# Nanobody mutations at a hydroxypyruvate isomerase interface

The target was hydroxypyruvate isomerase from Puniceispirillum, possibly a single domain of it.

Target sequence: MKAVYIFMASLWLVIMPHHVSASNLDAVTKAQLQTTMITFLEEAADEAGAFGVIERDTGVRVAVFPGAIHPRIIPYGTDYFLCIEMFDAAGKKYEADFLVRNGTNGWMVVDVMMNQRDLLRKAIANSGS

Starting nanobody, numbered sequentially along the chain: QVQLQESGGGLVQAGGSLRLSCAASGSVFDITLMGWYRQAPGKQREFVAISAVDKTLYAGSVKGRFTISRDNAKNTVYLQMNSLEPEDTAVYYCNVAQGDDMYWGQGTQVTVSA

A model of the two together, with the target as the first chain:
Amino acid sequence: MKAVYIFMASLWLVIMPHHVSASNLDAVTKAQLQTTMITFLEEAADEAGAFGVIERDTGVRVAVFPGAIHPRIIPYGTDYFLCIEMFDAAGKKYEADFLVRNGTNGWMVVDVMMNQRDLLRKAIANSGS
Amino acid sequence: QVQLQESGGGLVQAGGSLRLSCAASGSVFDITLMGWYRQAPGKQREFVAISAVDKTLYAGSVKGRFTISRDNAKNTVYLQMNSLEPEDTAVYYCNVAQGDDMYWGQGTQVTVSA
Repeated sequence: MKAVYIFMASLWLVIMPHHVSASNLDAVTKAQLQTTMITFLEEAADEAGAFGVIERDTGVRVAVFPGAIHPRIIPYGTDYFLCIEMFDAAGKKYEADFLVRNGTNGWMVVDVMMNQRDLLRKAIANSGS
Repeated sequence: QVQLQESGGGLVQAGGSLRLSCAASGSVFDITLMGWYRQAPGKQREFVAISAVDKTLYAGSVKGRFTISRDNAKNTVYLQMNSLEPEDTAVYYCNVAQGDDMYWGQGTQVTVSA
């Protein structure tokens, strides 16, 4: 009489946290984050409605405007990156990444990275360590 | 998914007014951002106005002349355009964000004659 015991000790690691996108945030939190970014842009805007970027290679200030706001929200510890595209008058694209934190006085933008997706990628990778 | 229906475009003389509407229908459950963009021939699409839940942002060229508003019960965004100028001539697009998805309308033509 052969008794075959198959013990499936396979722990299926559901790697959900690293694949969780902005779609898994509740609606109230998404609205608060988006409102915070829009408020920052409004308060920082010049008379033309432009946000200013200092070009790293030239030191020249460039006026940029929001393009289509895609709600790409990436968790970063207890903070969130909000990622959009902005454009200058000639149509050159700038990638803007806003670090948003729930501080003592509510949600606020605490850092802005312009055309620094290599730095963003490193920051996200290191937050998992 | 979400369908967007734009209306209210047309031909108007400089100094005139138009009101654009964009109604969202279909699988609508939580729209957080609504906005208006425009594209003139040979130019890049540019933002006009963006409405978050309790905050708005305007392009400098339209500030004081255009007003975005929303009716959340109807899932509709409006653009009231006053003191229109020939430079406002463009196709105007509604844009809506829900979850990870972004939806565009087909556009409505606004033509401002001198």

All structures were predicted, and every binding outcome was computed from them rather than measured.

## Contacts around target I69 and H70

Once L33->S + D100->Y was introduced, binding was expected to decrease sharply, and the starting nanobody remained the working design. Binder L33 in CDR1 had rested against target Q34 and I69, while D100 in CDR3 had hydrogen-bonded to target S23 and H70. The mutant could not be placed reliably, perhaps because serine offered too little nonpolar surface or tyrosine was too bulky.

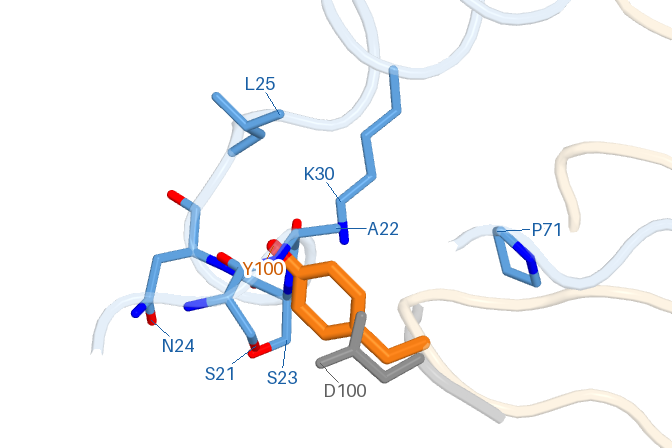
D100->Y overlaid on the earlier pose near target S23, K30 and P71, with the old side chain gray, the new one orange and target residues blue. Only one of the repeated predictions is pictured each time, with dashes for its possible hydrogen bonds; only those that persist from model to model count as bonds in the text.

All told, I50->E + N95->Y was predicted to bind much more strongly, and it became the working design. In CDR2, E50 kept isoleucine's contact with target I69 and added a hydrogen bond to its backbone. In CDR3, N95 had grazed target I69, and Y95 grazed A68. The pose shifted, giving binder Y37 a hydrogen bond to target E85 and bringing binder F47 onto G67 and A68, although binder T32 lost its bond to Q34. Neither mutation could be credited alone.

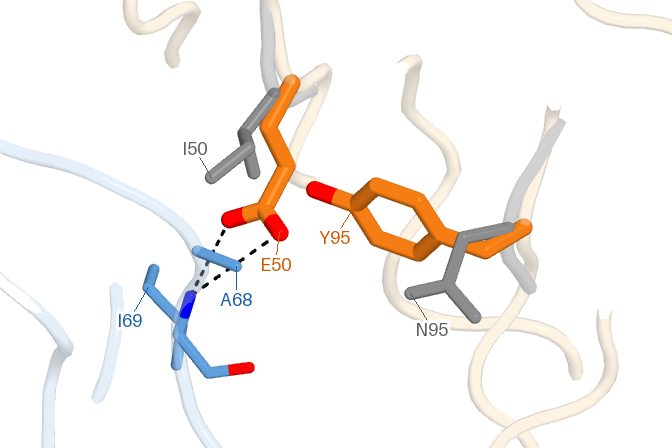
I50->E + N95->Y beside target A68 and I69, with the old binder overlaid on the new pose.

## The target's helical face

What F29->Y + K55->S produced was far weaker predicted binding, and the pair was dropped. Binder F29 in CDR1 had no persistent contact, but K55 in CDR2 had lain across target T35 and I38 and formed a salt bridge with E42. Serine lacks that reach and charge, which may have mattered in this background, as no dependable pose emerged.

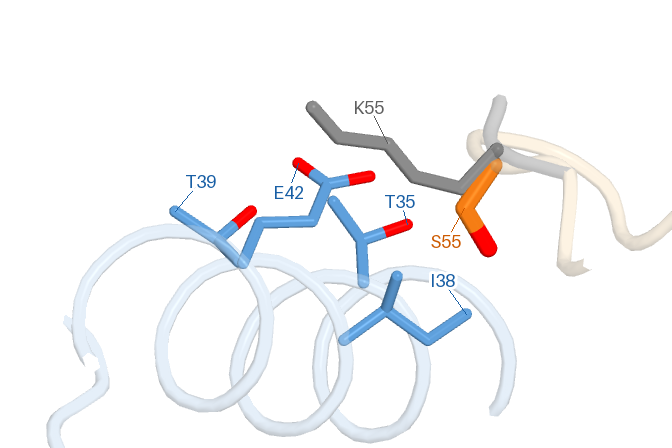
K55->S overlaid on the earlier pose near target T35, I38 and E42.

After K55->T + D100->Y, the binder likely bound much more loosely, so the working design stood. In that design, binder D100 touched target R72 and paired with K30. The two neutral replacements therefore removed the partners of both target E42 and K30, a plausible reason why the mutant had no well-defined position.

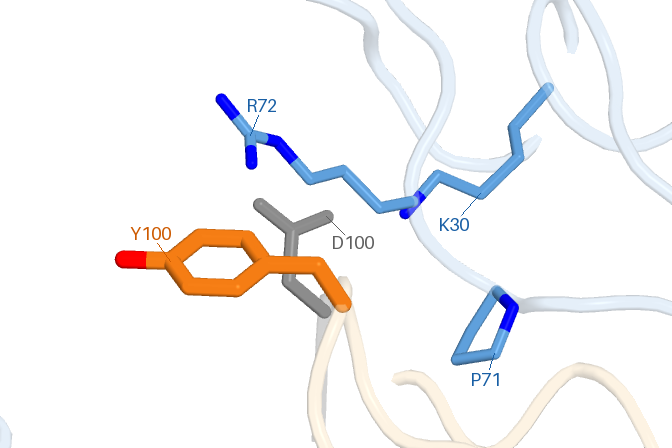
D100->Y overlaid on the earlier pose near target K30, P71 and R72.

If D30->T + G99->Y were made, binding would probably be severely compromised, and neither was kept. Binder D30 in CDR1 had contacted target A27, and the backbone of G99 in CDR3 had hydrogen-bonded to target K30. The modelled placement became uncertain. Glycine permits backbone angles unfavorable to tyrosine, so CDR3 may have been distorted.

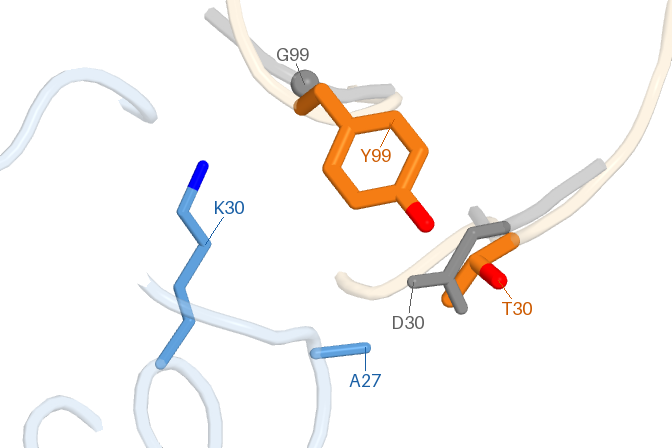
D30->T + G99->Y overlaid on the earlier pose near target A27 and K30.

With L57->E + D101->W, binding was expected to fall far below that of the working design, which was retained. Binder L57 in CDR2 had sat against target I38, P66 and I69, whereas D101 in CDR3 only brushed P71. No reliable complex was obtained. A charge on that nonpolar patch was probably costly, though the large tryptophan could also have interfered.

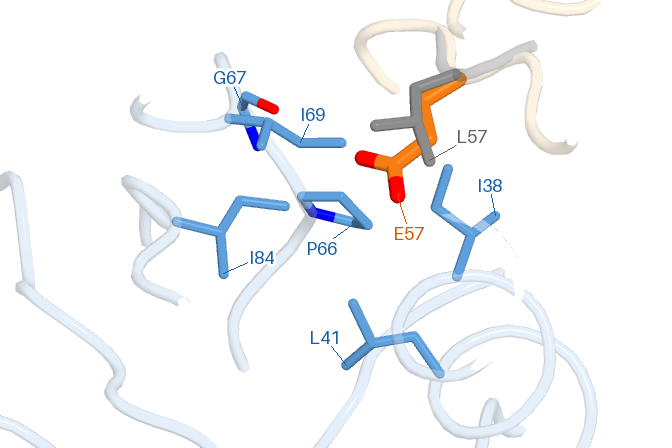
L57->E overlaid on the earlier pose near target I38, P66 and I69.

## CDR2 against target I38

Overall, F29->Y + E50->I was predicted to bind more strongly, and both mutations were carried forward. Binder position 29 made no lasting contact as either residue. The restored I50 gave up the hydrogen bond to target I69 but touched both I38 and I69, a good match for a nonpolar side chain. Binder T32 regained its bond to target Q34, and binder Y37 exchanged its bond to E85 for one to the G67 backbone. Because E50 proved dispensable, the earlier gain may have owed more to Y95.

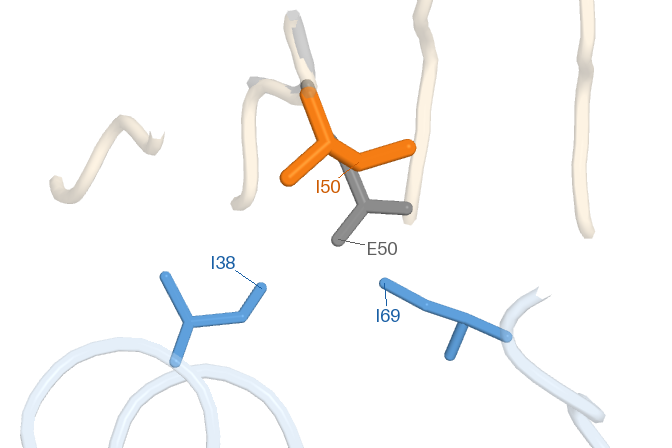
E50->I beside target I38 and I69, with the old binder overlaid on the new pose.

K55->S + L57->V yielded tighter predicted binding and became the working design. Binder S55 only skimmed target T35, giving up lysine's contacts with I38 and T39 and its salt bridge to E42. Binder V57 lay against target I38 and E42, where leucine had most recently met L41 and E42. The pose shifted: binder F47 reached target I38, L33 reached A31, and Y37 bonded to the I69 backbone, while I50 left I38. The smaller side chains may have allowed this reseating. Y29 and S55, unfavorable together earlier, were thus tolerated alongside I50 and V57.

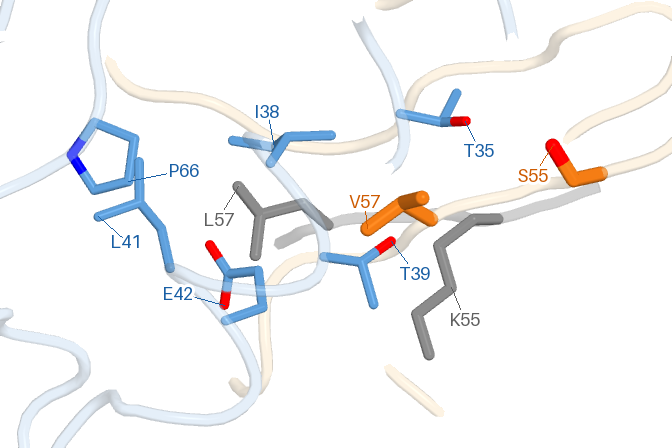
K55->S + L57->V near target T35, I38, L41 and E42.

## CDR3 against target P71

After D30->N + A97->G, binding was likely much looser, and the pair was discarded. Binder N30 still contacted target A27, but G97 in CDR3 only grazed the P71 ring on which alanine had rested. Binder L33 also lost target A31, and F47 lost E42. Removing the methyl group may have loosened the fit, although the lost charge at position 30 could have contributed.

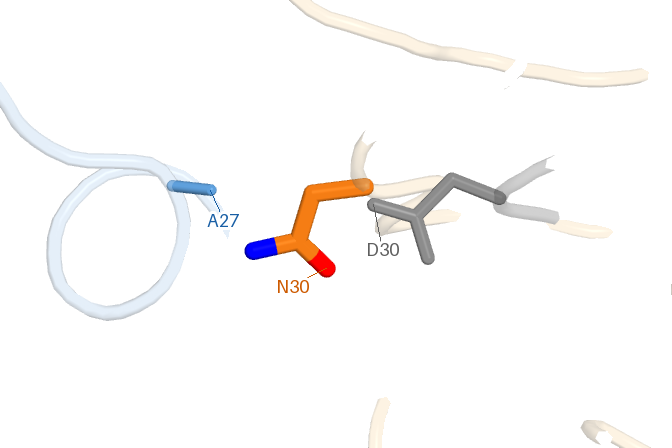
D30->N beside target A27.

If A97->G + M102->V were made, binding would probably suffer greatly, so the working design was unchanged. Binder G97 had no stable contact. In CDR3, M102 had spanned target A68, H70 and P71, but the shorter, branched valine reached only P71. Binder D30 and T32 also lost contacts with the target helix, suggesting that CDR3 packing helped to position CDR1.

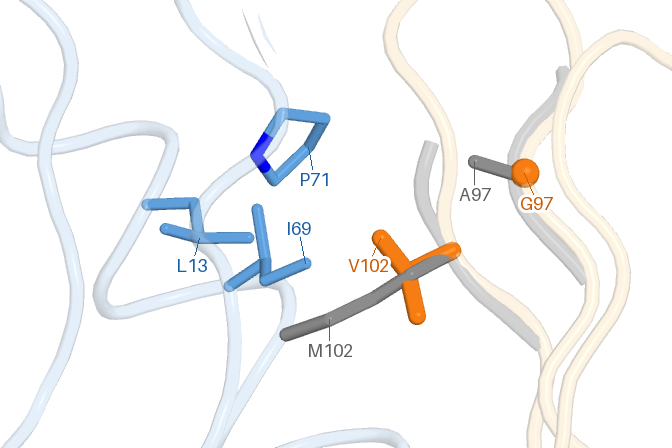
A97->G + M102->V near target I69 and P71, with the old binder overlaid on the new pose.

## CDR contacts across the helix and loop

Once D30->G + V57->D was introduced, binding was expected to decrease steeply, and the mutant was set aside. Its pose was unresolved. Glycine removed the binder side chain touching target A27, while aspartate put a negative charge where binder V57 had met target I38 and E42. Repulsion by E42 and lost nonpolar packing were both plausible.

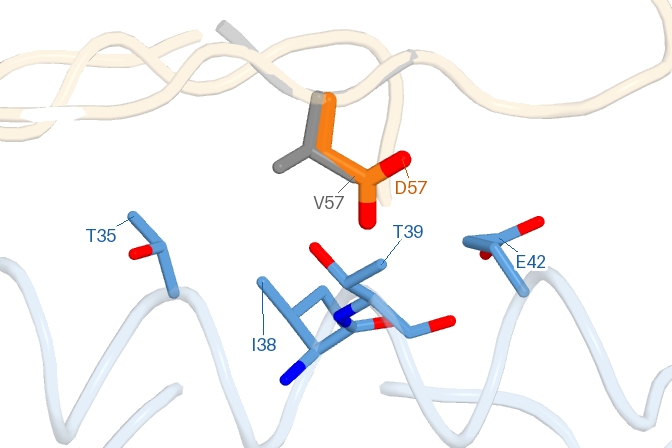
V57->D overlaid on the earlier pose near target I38 and E42.

All told, D30->V + M102->H was predicted to bind far more weakly and was not adopted. Binder V30 lost target A27, and H102 kept only P71, perhaps because a rigid polar ring could not follow methionine's path. Binder D100 gained a salt bridge to target K30, but T32 lost its packing on K30 and A31 and its bond to Q34.

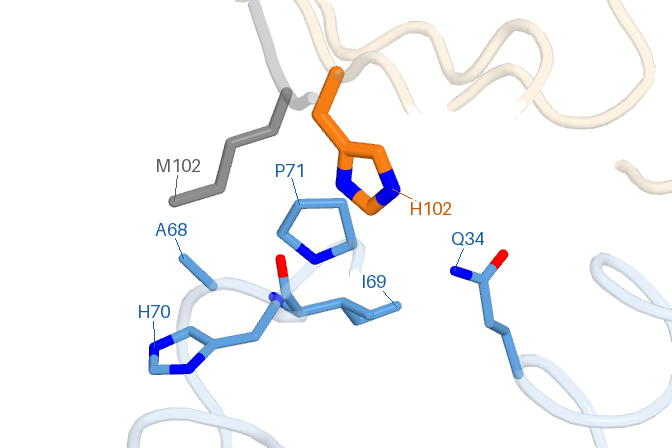
M102->H near target A68, H70 and P71.

The result of S55->N + D100->L was much weaker predicted binding, leaving the working design in place. Binder S55 had only skimmed target T35, and D100 had contacted R72. The mutant lacked a trustworthy pose. Leucine removed a negative charge near target R72 and K30, possibly the larger cost, but position 100 was never changed alone.

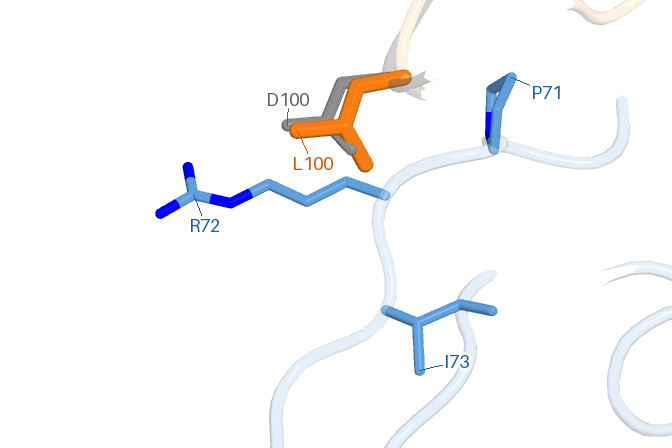
D100->L overlaid on the earlier pose near target P71 and R72.

After I31->N + L33->I, the binder likely bound far more loosely, and both mutations were dropped. In CDR1, I31 had brushed target A27, and L33 had fitted against A31, Q34 and I69. No placement was dependable. Isoleucine's different branching may have spoiled that fit, or the polar asparagine may have unsettled the loop.

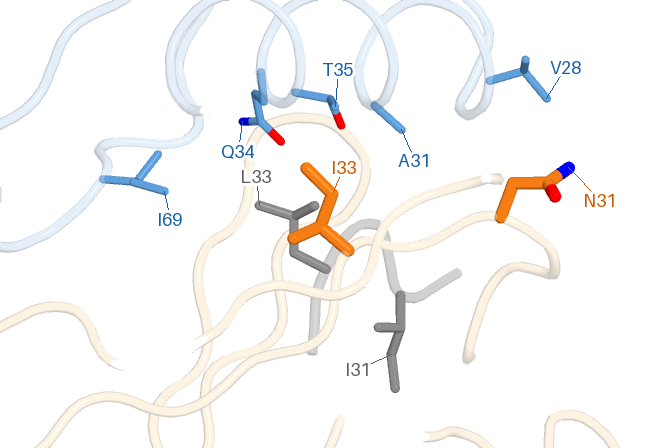
I31->N + L33->I near target A31, Q34 and I69.

If Y95->W + D101->G were made, binding would probably be heavily impaired, and the working design was kept. Binder Y95 had by then come to rest on target I69 and hydrogen-bond to its backbone, while D101 only grazed P71. The mutant could not be positioned with confidence. Tryptophan is larger and lacks tyrosine's hydroxyl, and glycine may have made CDR3 too flexible.

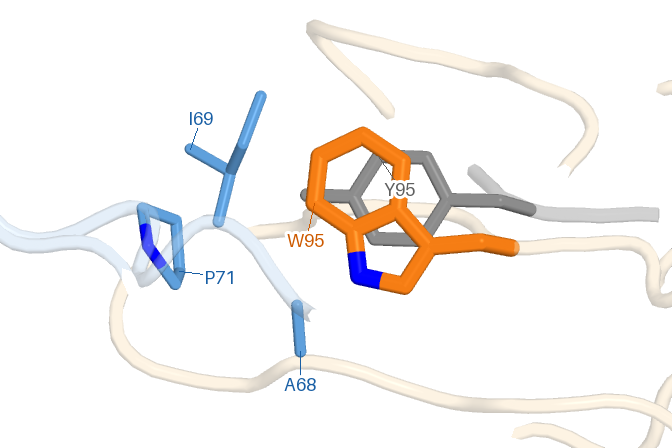
Y95->W overlaid on the earlier pose near target A68, I69 and P71.

## The interface as a whole

The best design carried F29->Y + K55->S + L57->V + N95->Y. It had a confidently modelled interface and was predicted to bind far better than the starting nanobody.

Final sequence: QVQLQESGGGLVQAGGSLRLSCAASGSVYDITLMGWYRQAPGKQREFVAISAVDSTVYAGSVKGRFTISRDNAKNTVYLQMNSLEPEDTAVYYCYVAQGDDMYWGQGTQVTVSA

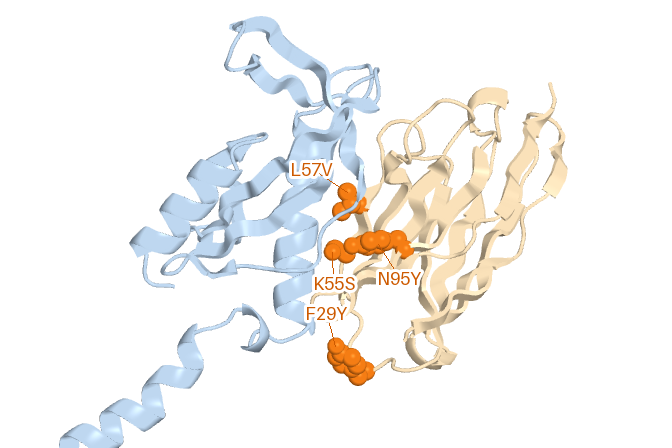
The final complex, with the target pale blue, the binder pale orange and side chains that differ from the start as orange spheres.

The predictions favored a binder covering both the target's helical face from A27 to E42 and its P66 to R72 segment. At the center, target I69 was met by nonpolar binder L33 and I50, with tyrosines at 37 and 95 hydrogen-bonding to its backbone. Binder F47 and a compact V57, accompanied by a small S55, covered target I38 and E42, and T32 hydrogen-bonded to Q34. Target P71 was best served by the methyl of binder A97 and the long, flexible M102, which shared target A68 with binder W104.

The predictions also favored keeping aspartate at binder positions 30 and 100. They disfavored acidic residues at 57, glycine at 97, valine or histidine at 102, and replacement of L33, Y95 or G99. Because every mutant carried two mutations, each single-position preference remained an inference.